Scientist: The starting design is a nanobody against a metazoan ubiquitin-like protein. How does it sit?

Target: MRSRNIPTNKINLRLILVSGKTKEFLFRPSDSAGDIAQTVFEKWPEDWAEEAVAKAENLRLIYQGRFLQSNVTLRALGLPFGKTTVMHLVLRENLPEPNSQDQRQKSEGGRCSCCSASCCIL

Nanobody: QVQLVETGGGLVQAGGSLRLSCATSGFISKYALMGWYRQAPGKERELVASIFSTGVTDYADSVKGRFTISRDNAKNTISLEMNSLKPDDTAVYYCNILNILYLEPSNWGQGTQVTVSS

Predicted complex (target, then binder):
């Protein structure tokens, strides 16, 4: 009802938590994933209070089946104005901490993690 | 790297039903976000339905009440039950699985074509 009139120069994101809670936020095309994380952290919804994080960097956005790098802008994603785009928001504090040995153990193929382009993605 | 194979597509009349299945080459992690996406010619790929490993689901407005996403961990499969199909549902349908713990890139399969005739 309130989001019925989405500004034609803004991008509306509906963010979905692992808990199933959602909230919509308006952003500019120039806002990056990092900017979005910071804005959501600063304007944390009251009904999300039980899921608060200590730092904005603990928030990660997922779009089109992948995590967004913090410097990616909404313009670079080509998102439409005046329409709602769905993204998932993951709160790293709600997940077990991975470590570097878990990544090596997961790479059963014995690949070097630092030597080739396929090893050094990210 | 999980391999994904989508099946269950085909030609169906409007009002009909289809059930899509996504077979995975490994176990579905308890820290996974799984989804069905679709892409019609000349359009951007869109999220149709998602399910977290916790069971929490979300659906695009255009499919709510008609589509149901589910998983079967024993068979390492993810399904999309599609009822009351409309010509606008015509697209190639893709599944995707993202392990949200390890920040690894996901892969896309070849997809399965769904064509709904009027």
């Amino acid at each position: 009802m309130r989001s019925r009139n989405i500004p034609t120069n803004k991008i509306n994101l509906r963010l979905i938590l692992v808990s199933g809670k959602t909230k919509e936020f308006l952003f500019r095309p120039s806002d990056s994933a990092g900017d979005i994380a910071q804005t959501v952290f600063e304007k944390w919804p009251e009904d999300w209070a039980e899921e608060a994080v200590a730092k904005a960097e603990n928030l990660r956005l997922i779009y089109q089946g992948r995590f967004l790098q913090s410097n990616v802008t909404l313009r670079a994603l080509g998102l439409p104005f005046g329409k709602t785009t769905v993204m998932h928001l993951v709160l790293r504090e709600n997940l077990p901490e991975p470590n570097s040995q878990d990544q090596r153990q997961k790479s059963e193929g014995g690949r070097c993690s630092c030597c080739s382009a396929s090893c050094c993605i990210l | 790297q999980v391999q994904l194979v989508e099946t269950g597509g085909g030609l169906v009349q409007a009002g009909g039903s289809l059930r899509l299945s996504c077979a995975t080459s490994g176990f579905i992690s308890k820290y996974a976000l799984m989804g069905w996406y679709r892409q019609a010619p000349g359009k951007e790929r869109e999220l149709v339905a998602s399910i977290f490993s916790t069971g929490v689901t979300d659906y695009a407005d255009s499919v709510k009440g008609r589509f149901t996403i589910s998983r079967d961990n024993a068979k390492n499969t993810i399904s999309l039950e599609m009822n009351s199909l409309k010509p606008d549902d015509t697209a190639v349908y893709y599944c995707n699985i993202l392990n949200i713990l390890y920040l690894e890139p996901s892969n896309w399969g070849q997809g399965t074509q769904v064509t709904v005739s009027s």

Colleague: All structures and outcomes here are computed, not measured. Numbering runs sequentially along each chain, without an antibody scheme.

The nanobody's L33 and F52 flank the target's strand residue H88, and its D58 forms a salt bridge with target R14. In CDR3, L98 covers target I62 and the G65–F67 loop, while I100 meets target F67, V90 and L95. Framework residues Y37 and W108 rest against target Q64.

Scientist: K30, in CDR1, has no stable target contact. Is K30→S positive, negative or null for affinity?

Colleague: Null, the prediction suggests. Serine hydrogen-bonds to target N99 and D102, but such bonds may merely replace those with water. The starting design remains the parent.

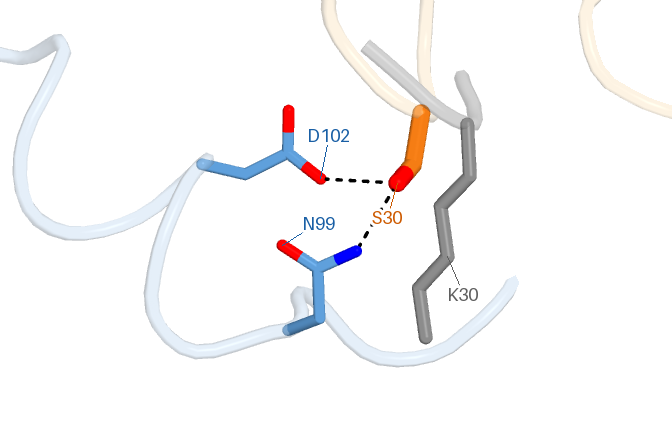
K30→S, with the old side chain in gray, the new in orange, and target N99 and D102 in blue. Dashes in these pictures mark polar contacts in a single prediction; the text goes by what most predictions agree on, which may be fewer bonds.

Scientist: Its neighbor Y31 lies against target P96. Would Y31→K make a stronger or weaker candidate?

Colleague: Much weaker, as predicted, with no reliable pose. Lysine may be a poor substitute for a ring against proline. The parent stays.

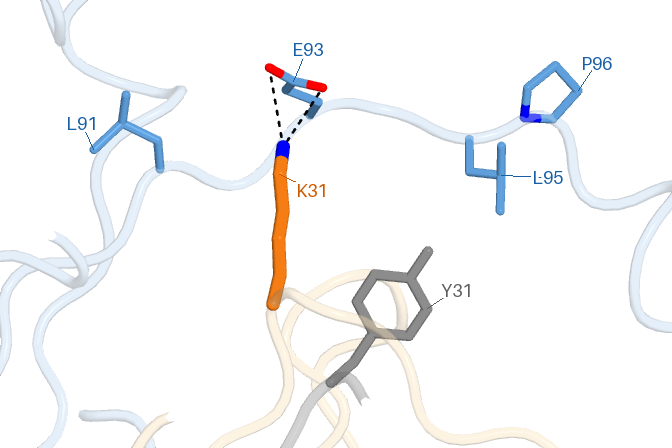
Y31→K, with target L91, E93, L95 and P96.

Scientist: L103, in CDR3, leans on target F67. Is L103→G likely to gain or lose affinity?

Colleague: It is predicted to gain, and becomes the parent. Glycine only grazes F67. Binder Y31 gains a hydrogen bond to the target's P96 backbone, while binder S106 loses its bond to target G65. Removing the side chain may let CDR3 settle more comfortably.

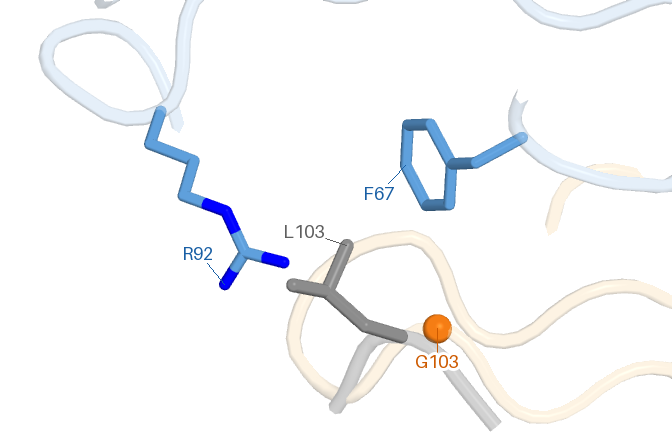
L103→G, with target F67 and R92.

Scientist: Y31 now contacts target P96–P98. In CDR2, F52 meets target L17, V18 and H88, V56 meets target S19, and Y59's backbone bonds to target R14. Which binds more strongly, Y31→S/F52→M/V56→T/Y59→T or the parent?

Colleague: The parent, by a wide predicted margin. The variant has no dependable pose. Lost aromatic packing is a plausible cause, though no single mutation can be blamed.

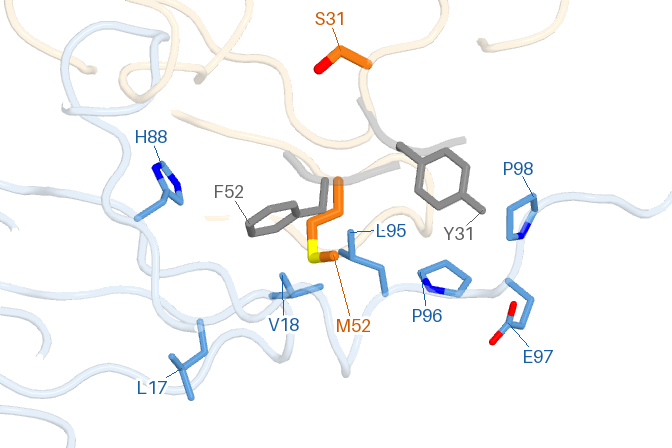
Y31→S/F52→M laid onto the parent's pose, with target L17, V18, H88 and L95–P98.

Scientist: Y31 packs against target P96 and P98 and bonds to the P96 and E97 backbones. Does Y31→L hold on more tightly?

Colleague: Seemingly not; its predicted grip loosens greatly, so it is dropped. Leucine finds no lasting contact, and the pose shifts, bringing binder K64 near the similarly charged target R14. Tyrosine's contacts appear to matter in this parent.

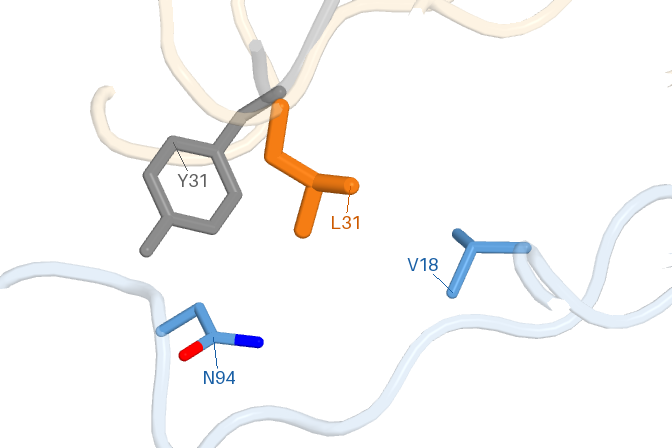
Y31→L, with the parent laid onto the new pose, and target V18 and N94.

Scientist: K30 now touches target E97 and P98, and S50 bonds to target H88. D58 pairs with target R14, and L98 covers target I62 and G65–F67. What's the effect of K30→A/S50→E/D58→N/L98→S?

Colleague: Strongly negative in the prediction, with no convincing pose. Removing a salt bridge and a central hydrophobic side chain while adding a charge at the interface could all contribute. The parent stands.

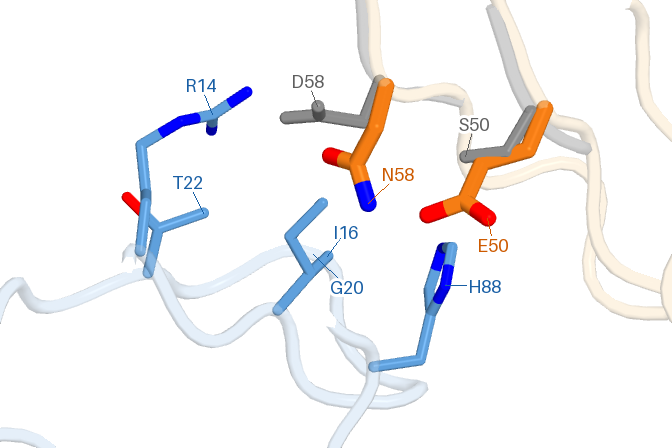
D58→N/S50→E laid onto the parent's pose, with target R14, I16, G20, T22 and H88.

Scientist: The binder's S106, in CDR3, no longer has a steady partner. How do you rate S106→A for affinity?

Colleague: Most likely null, as computed. Alanine just brushes target R66, so little seems gained or lost. It is not kept.

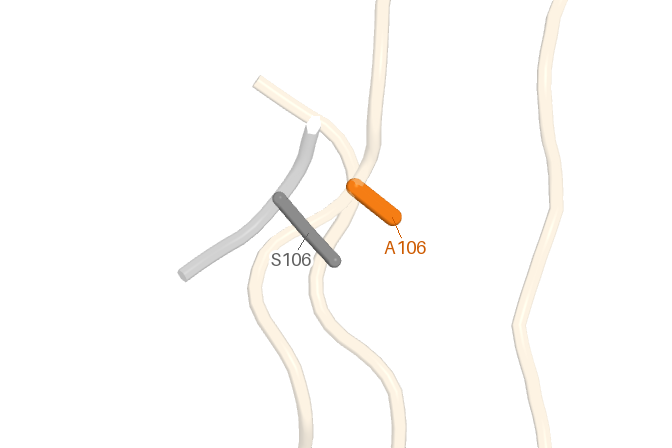
S106→A, with no target residue near enough to draw.

Scientist: G103 only skims target F67. Would G103→F be a stronger or weaker candidate?

Colleague: Weaker, the modelling suggests. Phenylalanine packs against target F67 and R92, but the pose shifts and binder L101 loses its backbone hydrogen bond to R92. As with leucine, bulk here may cost more in loop fit than it earns in packing. Glycine stays.

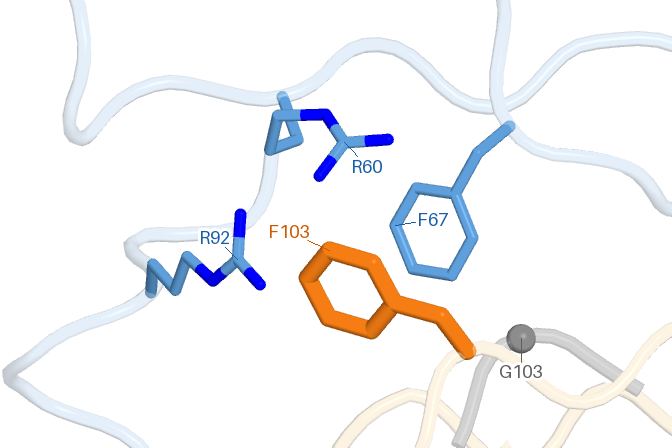
G103→F, with target R60, F67 and R92.

Scientist: In this parent, K30 bonds to the target's E97 backbone and rests on P98. Is K30→S likely to gain or lose affinity here?

Colleague: Likely neither; predicted affinity holds. Serine bonds to target D102, and binder F27 meets target Q101, apparently an even trade. The parent is unchanged.

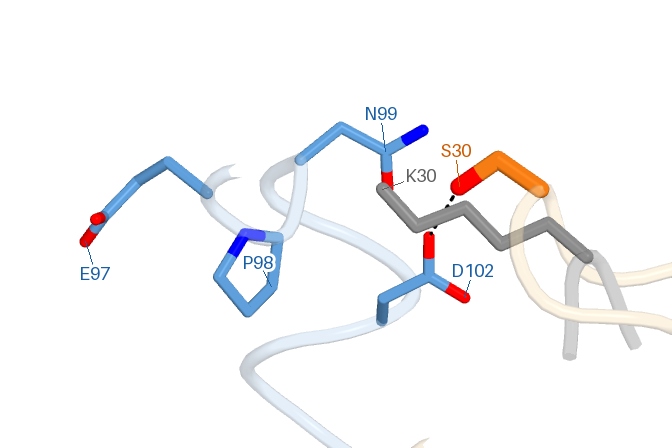
K30→S, with target E97, P98, N99 and D102.

Scientist: D58 and Y59 both engage target R14, L98 covers target I62 and G65–F67, and G103 grazes F67. How does D58→E/Y59→R/L98→N/G103→D rank against the parent?

Colleague: The parent is predicted to bind far more strongly, and stays. E58 keeps contact with target I16, but neither it nor R59 engages R14, which pairs with binder D61 instead. N98 contacts only target G65, D103 lies against target F67, and binder Y31 loses its hydrogen bonds. Polar groups may suit the target's hydrophobic I62 and F67 poorly, though the mutations cannot be separated.

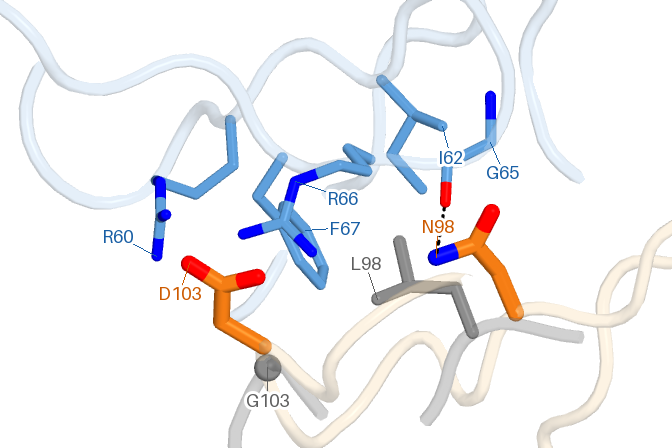
L98→N/G103→D, with target R60, I62 and G65–F67.

Scientist: F52 sits on target L17, V18 and H88, with T54 brushing V18 and V56 on target S19. L98 spans target I62 and G65–F67. Does F52→W/T54→V/V56→A/L98→A hold on more tightly?

Colleague: No, its modelled grip is far looser, and it is discarded. Tryptophan keeps those partners and bonds to the target's L17 backbone, but V54 and A56 make only glancing contact, and A98 reaches just target G65. The pose shifts, and binder Y31 loses its hydrogen bonds. The smaller side chains may leave the interface underfilled.

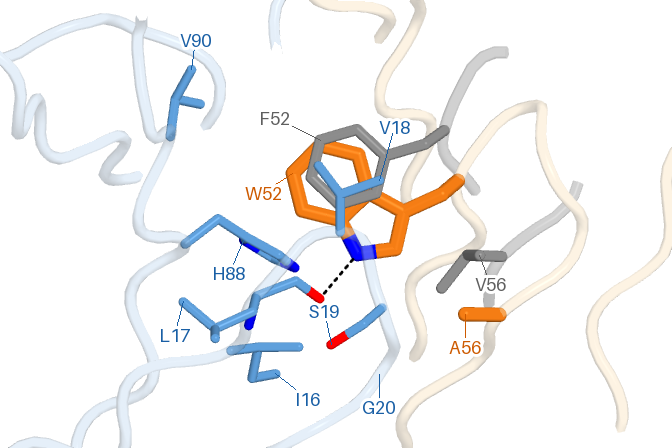
F52→W/V56→A, with target I16–G20, H88 and V90.

Scientist: L33 and L98 share target I62, T54 skims target V18, and L101 contacts target R92 and L95. What does L33→G/T54→I/L98→G/L101→S do to binding?

Colleague: The predicted effect is strongly negative, and no trustworthy pose emerges. Losing three leucines probably strips away much of the hydrophobic packing, and the glycines may loosen the loops. Nothing is carried forward.

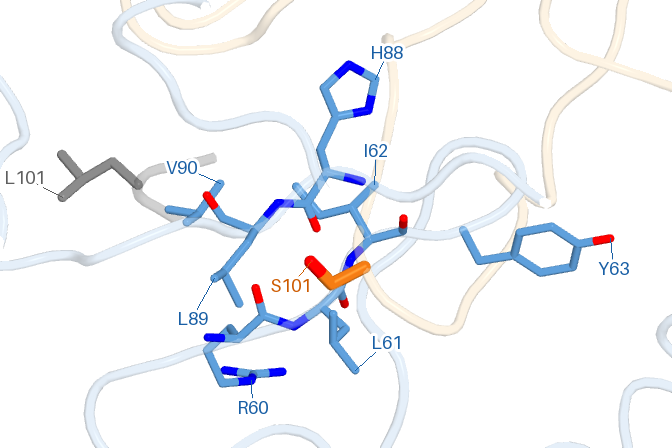
L101→S laid onto the parent's pose, with target R60–Y63 and H88–V90.

Scientist: The binder's Y102, in CDR3, has no consistent target contact. Is Y102→F positive, negative or null?

Colleague: Null is the expectation. Phenylalanine meets target K106, but that peripheral contact seems to add little. Tyrosine stays.

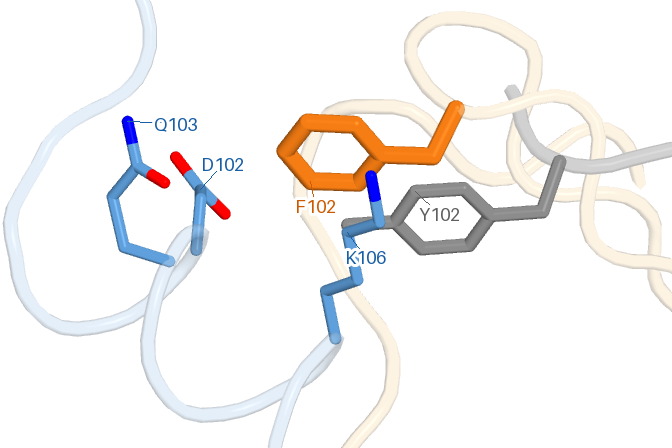
Y102→F, with target D102, Q103 and K106.

Scientist: K30 and Y31 hold the target's P96–P98 stretch, and S53 in CDR2 has no steady partner. L101 rests on target L95 and bonds through its backbone to target R92. Would K30→S/Y31→L/S53→T/L101→D be stronger or weaker?

Colleague: Stronger, by prediction, and it becomes the parent. The pose shifts: L31 packs against target V18, and binder I100 exchanges target L95 for I62. S30 and T53 have no stable contacts, and D101 only grazes R92.

Y31→L alone is predicted to be very harmful, so its effect depends on its companions. Changing positions 31 and 101 together may permit a different seating, but the contacts don't establish which mutation helps.

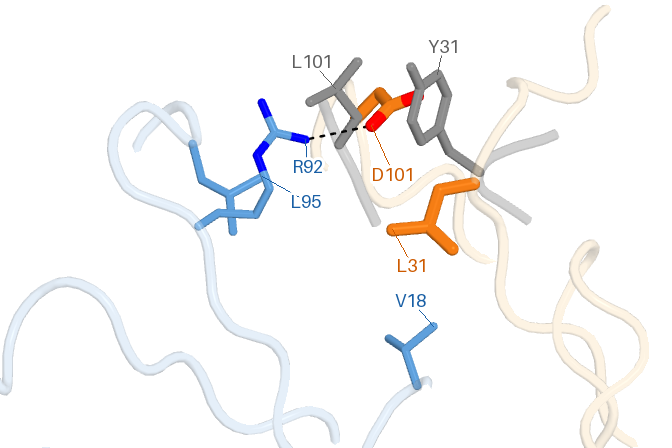
Y31→L/L101→D, with the previous binder laid onto the new pose, and target V18, R92 and L95.

Scientist: Now L31 meets target V18, T53 has no steady contact, and D101 and G103 brush target R92 and F67, respectively. Which binds more strongly, L31→Y/T53→S/D101→K/G103→L or the parent?

Colleague: The parent, by a large computed margin, so it stays. K101 forms a salt bridge with target E93, but Y31 and S53 find no stable partner, and L103 only skims R92. In the shifted pose, binder L47, L98 and I100 lose their packing against target V86, G65 and F67, respectively. The new salt bridge apparently cannot repay that loss.

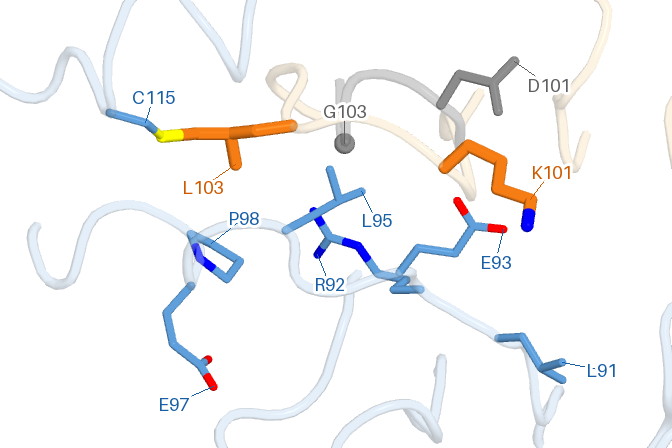
D101→K/G103→L, with target residues including R92, E93, L95 and E97.

Scientist: P105, in CDR3, rests against target R66. Does P105→F hold on more tightly?

Colleague: Seemingly not; its predicted grip stays similar. Phenylalanine also lies against R66, so the larger ring appears to add nothing useful. Proline stays.

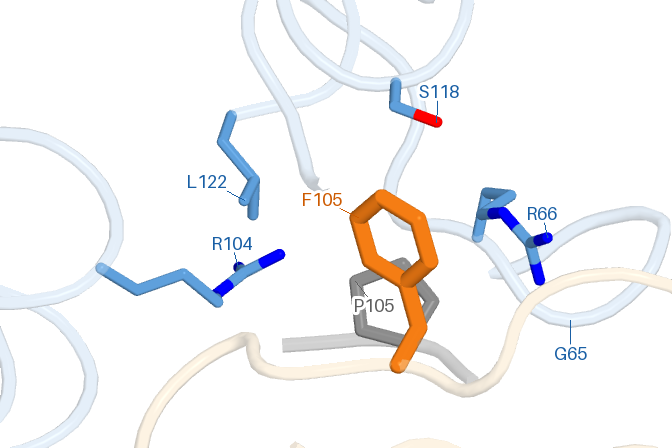
P105→F, with the parent laid onto the new pose, and target residues including G65 and R66.

Scientist: Which design comes out best overall?

Colleague: The one carrying K30→S/Y31→L/S53→T/L101→D/L103→G. It is predicted to bind far better than the starting design, with a confidently modelled interface.

Its sequence: QVQLVETGGGLVQAGGSLRLSCATSGFISSLALMGWYRQAPGKERELVASIFTTGVTDYADSVKGRFTISRDNAKNTISLEMNSLKPDDTAVYYCNILNIDYGEPSNWGQGTQVTVSS

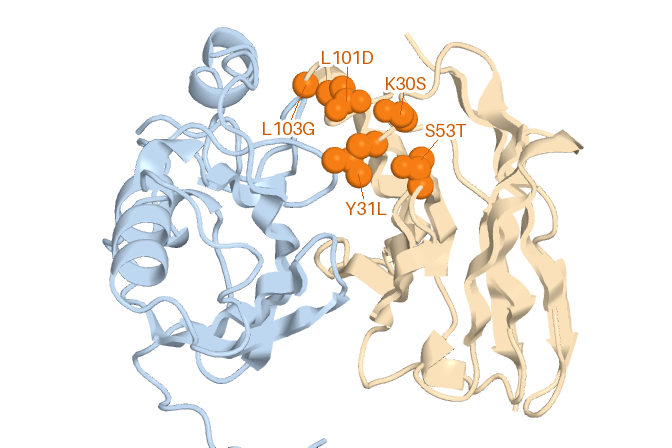
The final complex, with the target pale blue, the binder pale orange, and side chains that differ from the start as orange spheres.

Scientist: So what does this target want from a binder?

Colleague: The predictions favor hydrophobic cover for its strands and adjoining loops: binder L33, L98 and I100 around target I62, the latter two also on target F67, and aromatic F52 over target L17, V18, H88 and V90. Polar anchors accompany them, with binder D58 pairing with target R14 and binder S50 bonding to target H88. Framework Y37, R45 and W108 hold target Q64. These roles are inferred from contacts and, where available, combined mutations.

The clearest single preference is glycine over leucine or phenylalanine at binder position 103. Position 31 depends on context, favoring tyrosine against target P96 in one pose and accepting leucine against target V18 in another. The predictions argue against shrinking L98 or making it polar, since every such variant fares much worse, although each carries other mutations. They also give little reason to chase extra contacts at the rim, especially when those disturb the central packing.